Reshaping a nanobody against a Bradyrhizobium chemotaxis protein

The site on this Bradyrhizobium chemotaxis protein posed a problem of mixed chemistry. Nonpolar side chains lay among lysine, arginine and aspartate residues, many on loops, so a binder had to cover greasy surface without stranding charges or backbone polar groups away from water.

Target sequence: MMSKFFVAGTFALASMPAVIAQQQYGNAIEARAMLERVVAGIEADPGETISQINKGDPKFSDRDLYPTCAGPDGKMVANPNPARLGIVQKDSKDASGKPYGEELARAQEGVVTEVSFLSPRPGADKTPVQKTAFVTKISGYICLVGYAP

Starting nanobody: QVQLVESGGGLVQAGGSLRLSCAASERIENFWFMGWFRQAPGKEREFVAAISTRGGFTDYADSVKGRFTISRDNNKNTISLQMNSLKPEDTAVYYCAASDDFFWSPSVNLFDHWGQGTQVTVSS

A model of the two together, with the target as the first chain:
Amino acid sequence: MMSKFFVAGTFALASMPAVIAQQQYGNAIEARAMLERVVAGIEADPGETISQINKGDPKFSDRDLYPTCAGPDGKMVANPNPARLGIVQKDSKDASGKPYGEELARAQEGVVTEVSFLSPRPGADKTPVQKTAFVTKISGYICLVGYAP
Amino acid sequence: QVQLVESGGGLVQAGGSLRLSCAASERIENFWFMGWFRQAPGKEREFVAAISTRGGFTDYADSVKGRFTISRDNNKNTISLQMNSLKPEDTAVYYCAASDDFFWSPSVNLFDHWGQGTQVTVSS
């Protein structure tokens, strides 16, 4: 029994602090934390925050997590895909036709809500899954960070 | 390299009908959306109609709602645009387009692949 107990101490060798690989995709906690960084940035300096998002600054780019924002005129001003800049955010739909852009437009100052839509996961498999975004309004900007559960 | 080839354009009298077709060089399921845009002389290219390559989503510009119908045939790698009750204001070059973006917006910027266009002329 002692050798089985000290061979279970082989667990202690396997329990050497291993660098655990960060998960491939961002989760809800990380997405919400990124949105809080966006809120703080927009409150301090909207122009700089938008520039950082569009340049892929590490504060606003983490694996598959990124923010998007529409300005007070309802047009997208922040998105890492430059093709999306200037699009009217409230008109956005997913491939199923869900008008999630209209749901985003209902955001209220300082209130975080969730909006869901279909999206493929990052990678080769294009099968859509339910994506959830935390959305809020800050100084007239509507910003969101989405994650795929 | 994706190729999109339009056909079915021509001259028609006001109130008439035309059917445009667009053949893709690969399976249309490789895109999320396909659609039609048009450009009249001296104007910018404008959205006409779009269809998802999977499922039943369609969208139309307000100016064509109720007159135009977009459809797809995935087995033939084609989309079509049935144009009824044509008006002189519908005169334009019609372009087939395809988008790799999952999220729909009627913006030219989101379409990655374009055909060479087919002329539609509606005489009064």

Residues were numbered sequentially along each chain, without an antibody scheme. All structures and binding outcomes were computational estimates, and none was measured.

The starting nanobody, the first baseline, relied mainly on its third binding loop, CDR3. Its D101 formed a salt bridge with target R84, F102 lay against target residues including L118 and P120, F103 reached target Y100 and F117, and W104 paired its backbone with that of target K93.

Step 1 made the CDR3 replacements F102G/W104Y/F111Y, and the predicted effect was positive. G102 gave up the ring's broad packing but formed a backbone hydrogen bond with target K126. Binder D101 left target R84 for K126, Y104 only grazed target K93 and D94, and position 111 still had no stable contact. This step could not separate the three replacements, which all entered the baseline.

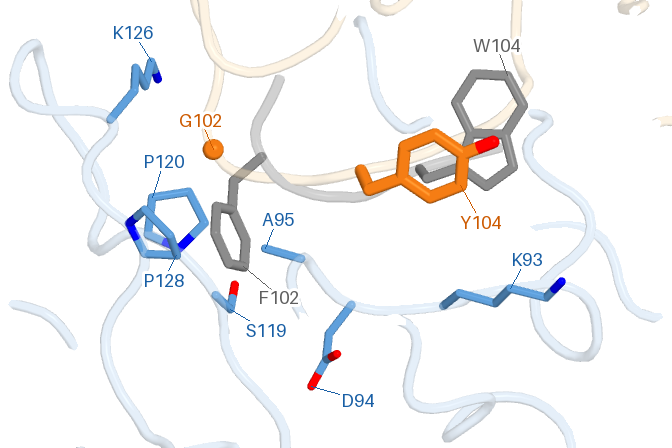
Binder F102G/W104Y near target K93, D94 and K126, with old side chains gray, new ones orange and target residues blue. These views use one predicted model apiece and draw its polar contacts as dashes; only those that persist from model to model count as bonds in the text.

In step 2, F103A came out behind in the prediction. The phenyl ring had rested on target R84, I87 and P120, whereas alanine made only glancing contacts. A methyl group was probably too small to cover this surface.

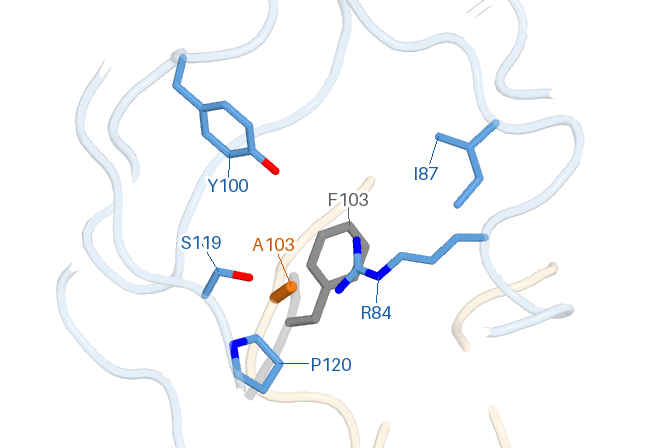
Binder F103A beside target R84, I87 and P120.

Step 3 combined F33Y/D100T/D101L, with a strongly negative predicted effect. Binder F33, in CDR1, had touched target A95, and both aspartates had lain near target K126. The variant could not be placed reliably, so the loss of negative charge near that lysine was only one possible cause.

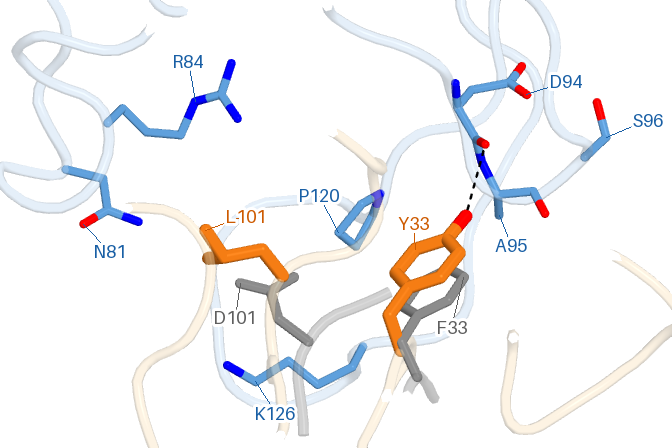
Binder D101L/F33Y with target R84, A95 and K126.

D59T, in CDR2, left step 4 far behind in the prediction. Aspartate had formed a salt bridge with target K93, which neutral threonine could not keep. The binder shifted, regaining the bridge to target R84 but losing its contacts with target K126. The charge pair at position 59 apparently helped hold the baseline's orientation.

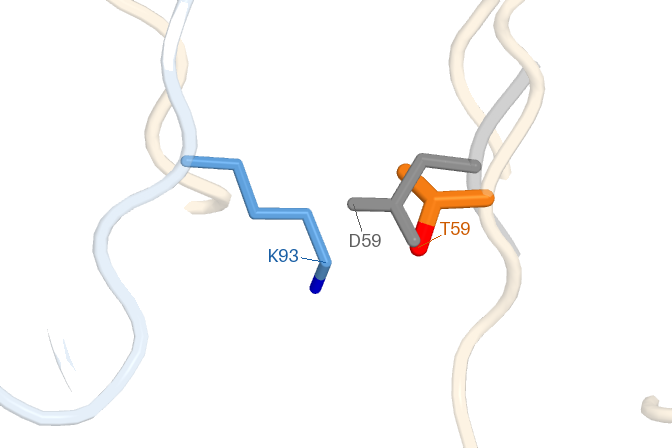
Binder D59T next to target K93.

Step 5 restored an original residue with G102F, and the predicted effect was strongly negative. Glycine had bonded to the backbone of target K126, while phenylalanine yielded no dependable binding arrangement. This isolated the value of glycine in this baseline, perhaps because its small size or backbone freedom let the loop approach closely.

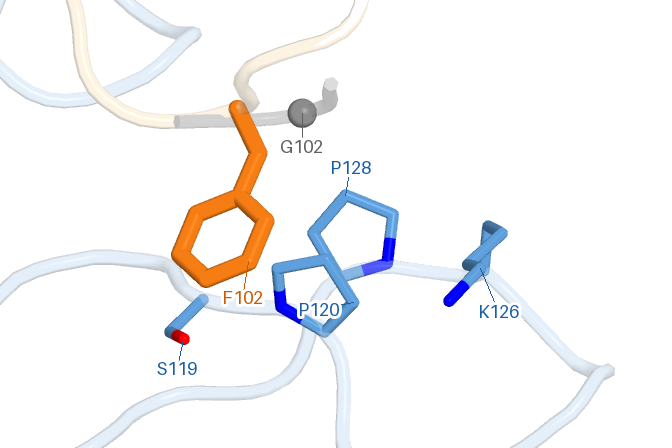
Binder G102F among target S119, P120, K126 and P128.

With Y111W, step 6 came out ahead in the prediction. Neither residue made a lasting contact with the target, so contacts did not explain the gain, although the larger ring may have supported CDR3 from within. W111 joined the baseline.

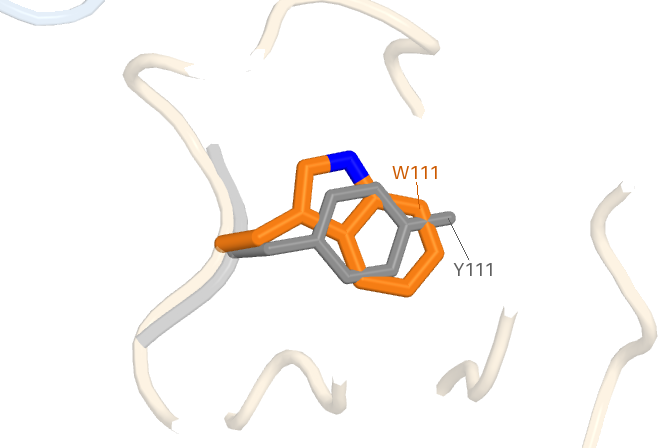
Binder Y111W, with no target residue close enough to draw.

Step 7 introduced W32H/G102L/F103I/S107M and fell far behind in the prediction. Binder W32 had lain against target T127 and P128, and S107 had brushed target I87. Two packing rings and the glycine changed together, and without a credible model of the complex their shares remained unknown.

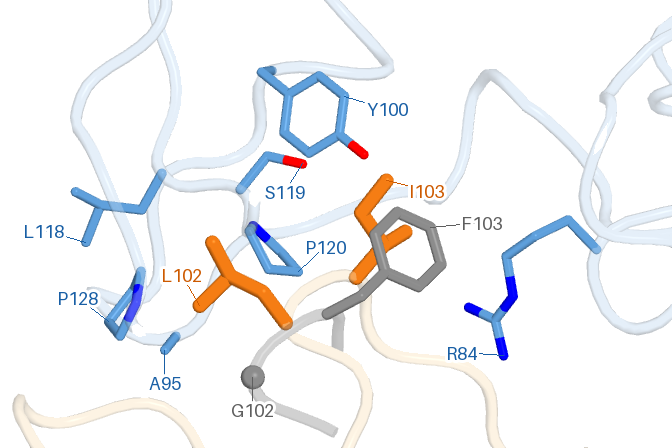
Binder F103I/G102L near target R84, Y100 and P120.

For D59G/D101W/G102V in step 8, the predicted effect was strongly negative, and no reliable placement emerged. The replacements removed the charge paired with target K93 and added bulk at both positions that had held target K126. Steps 4 and 5 suggested that either change could have been costly.

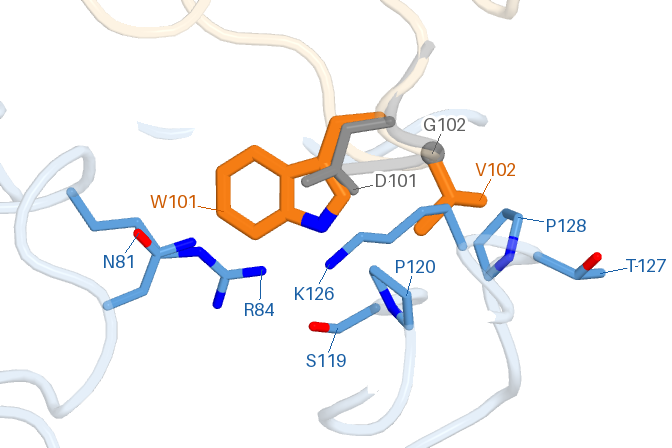
Binder D101W/G102V, laid onto the earlier design's pose, near target R84, P120 and K126.

Step 9, E29D/G102F/N109K/L110A, came out far behind in the prediction. F102 recovered its original packing, including target L118 to P120, but the binder moved, losing the backbone bond to target K126, the salt bridge to target K93 and the packing of its own W32. Binder A110 kept target I87 but lost A83, K109 touched only lightly, and position 29 had no stable contact. Broad packing by one residue apparently did not offset the losses elsewhere.

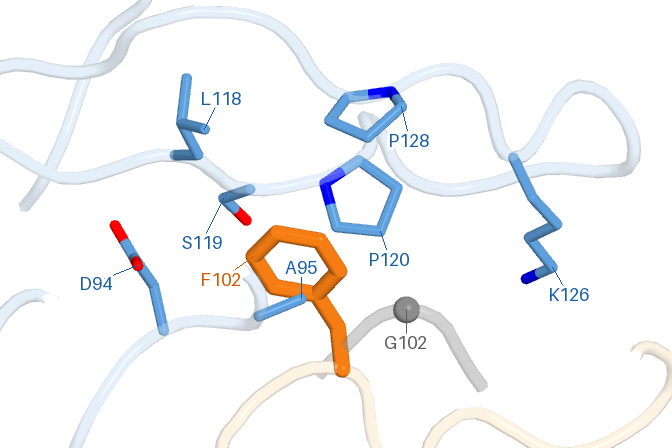
Binder G102F with target A95, L118, P120 and K126.

The predicted effect of N109R in step 10 was negative. Asparagine had scarcely reached target A83, while arginine hydrogen-bonded to the backbone of target A83 and L85. The added bonds did not explain the result; the cost of immobilizing and partly dehydrating a long, charged side chain may have outweighed them.

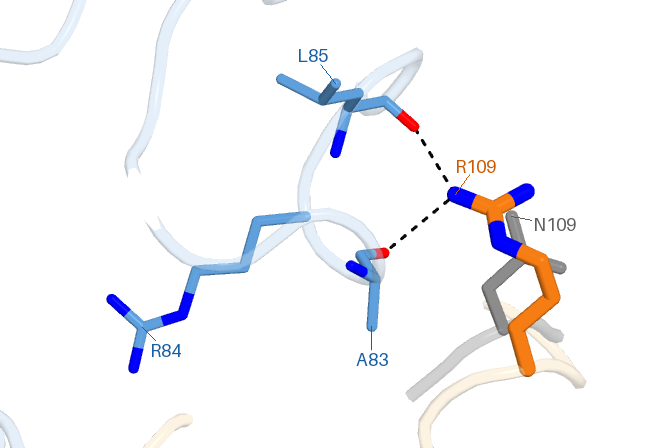
Binder N109R beside target A83, R84 and L85.

Step 11 tried D59W/S107V/N109I, which landed far behind in the prediction and gave no trustworthy complex. Binder S107 and N109 had made only marginal contacts, so losing the salt bridge from D59 to target K93 was the likeliest cause, though it was not isolated.

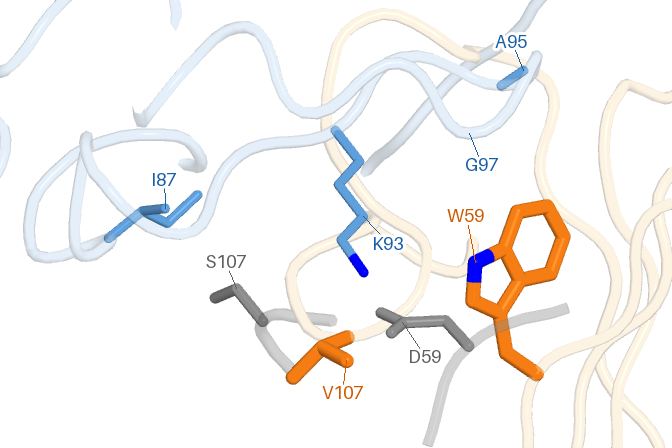
Binder D59W/S107V near target I87 and K93.

In step 12, F57P/D59K/N109H/L110K had a strongly negative predicted effect. Binder F57 had covered target K93 and G97, and L110 had covered target A83 and I87. The new geometry was uncertain, but lysine at 59 could have repelled target K93, and lysine at 110 brought charge to a nonpolar contact.

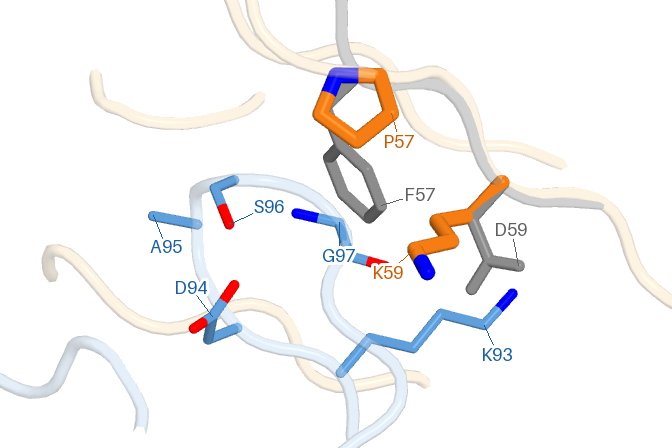
Binder F57P/D59K, laid onto the earlier design's pose, beside target K93 and G97.

F33Y/D59Y/N109V/L110G put step 13 far behind in the prediction, with no convincing placement. Tyrosine could not supply the charge that had paired with target K93, and glycine had no side chain to lay on target A83 and I87. Either loss may have contributed.

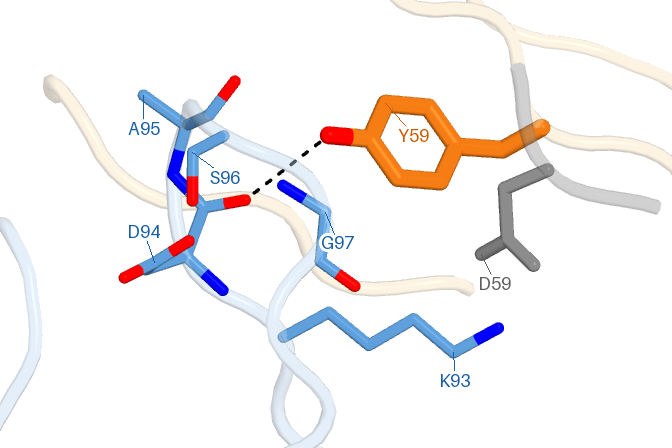
Binder D59Y alongside target K93 through G97.

Step 14 made the single replacement Y104F, and the predicted effect was strongly negative. Tyrosine had packed against target K93 in the current baseline, whereas phenylalanine hardly met it. The hydroxyl may have helped position the ring in these polar surroundings, but the contacts did not account for so large an effect.

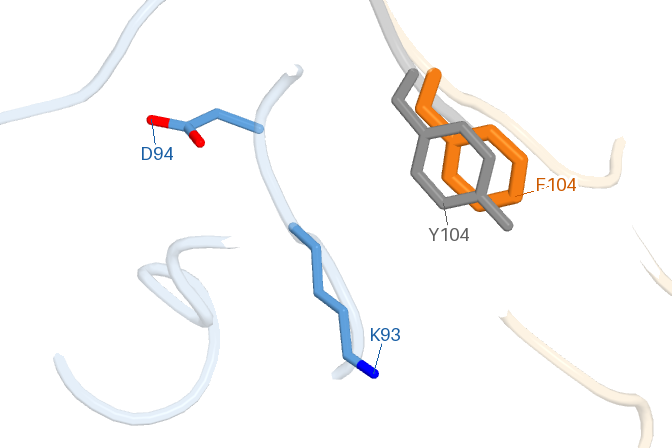
Binder Y104F next to target K93 and D94.

Step 15 combined S52N/F103L/S105N/L110A and came out ahead in the prediction. The binder shifted, and L103 settled against target D94, Y100, F117 and S119 while its backbone bonded to target R84. Where the serines had offered little, N52 hydrogen-bonded to the backbone of target A95, and N105 packed against target I87 and bonded to target S92 and the V88 backbone. The longer amides plausibly reached partners that serine could not.

Binder A110 kept only faint contact and F33 left target A95, but D101 traded target K126 for a salt bridge with R84, and Y104 paired with the backbone of target K93. All four replacements entered the baseline, with none individually credited.

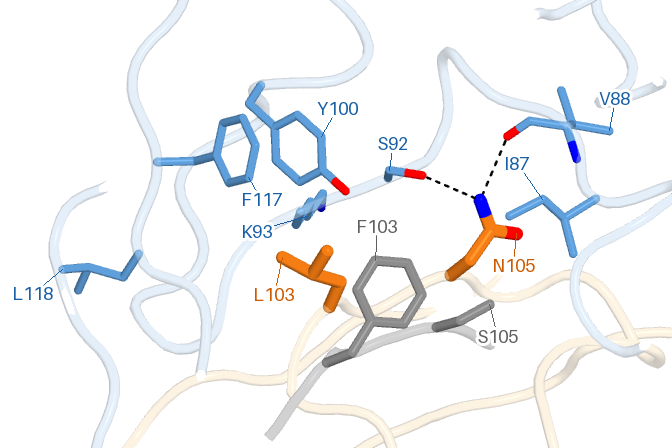
Binder F103L/S105N among target V88, S92, Y100 and F117.

For step 16, N52G/F57Y/Y104F/N105G, the predicted effect was strongly negative. The glycines lost the asparagines' hydrogen bonds, and both altered rings left target K93, with F104 moving to target R84 and I87. Binder L103 also lost much of its packing, suggesting that it depended on the surrounding contacts.

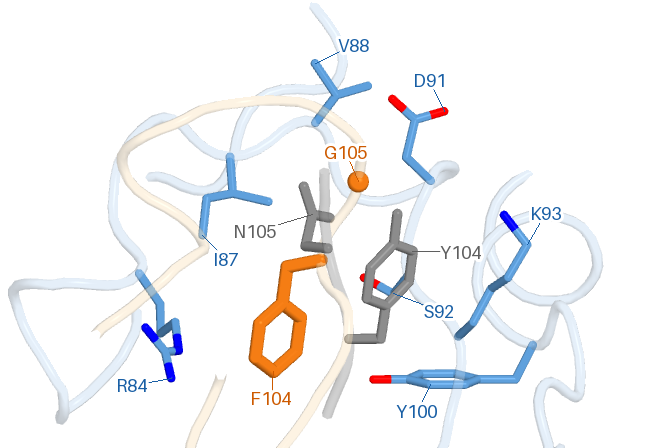
Binder Y104F/N105G near target R84, I87, S92 and K93.

Step 17, N52G/N105D/S107N/A110G, came out far behind in the prediction. Hydrogen bonds to target A95, S92 and V88 disappeared, including the one from binder S107 to V88. Aspartate lacks asparagine's side-chain hydrogen-bond donor, which may have mattered at 105. The binder shifted back toward target K126 and lost the salt bridge to target R84.

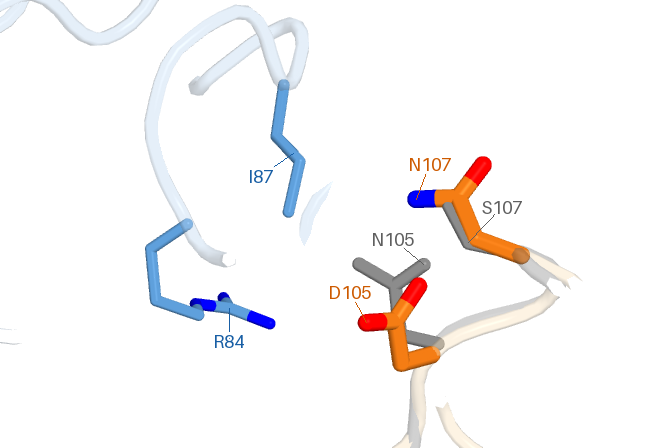
Binder N105D/S107N near target R84 and I87, with the old binder laid onto the new pose.

The best design was therefore that of step 15, which carried S52N/F102G/F103L/W104Y/S105N/L110A/F111W and stood far ahead of the start in the prediction.

Final sequence: QVQLVESGGGLVQAGGSLRLSCAASERIENFWFMGWFRQAPGKEREFVAAINTRGGFTDYADSVKGRFTISRDNNKNTISLQMNSLKPEDTAVYYCAASDDGLYNPSVNAWDHWGQGTQVTVSS

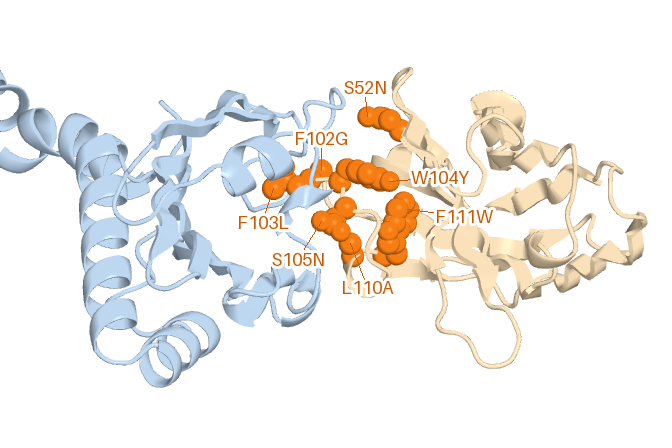
The whole final complex, with the target pale blue, the binder pale orange and side chains that differ from the start as orange spheres.

Overall, the predictions favored a hydrophobic contact surrounded by polar anchors. In the best design, leucine at binder position 103 met target Y100 and F117, aspartates at 59 and 101 paired with target K93 and R84, and aromatic residues at 32 and 57 covered target loops. Binder N52, N105 and S107 supplied hydrogen bonds to the target backbone, although these were only varied in groups.

Single replacements gave the clearest support to aspartate at 59, glycine at 102, tyrosine at 104 and, outside the contact surface, tryptophan at 111. The predictions disfavored removing the negative charge at 59, adding bulk at 102, shrinking 103 to alanine, dropping the hydroxyl at 104 and placing arginine at 109.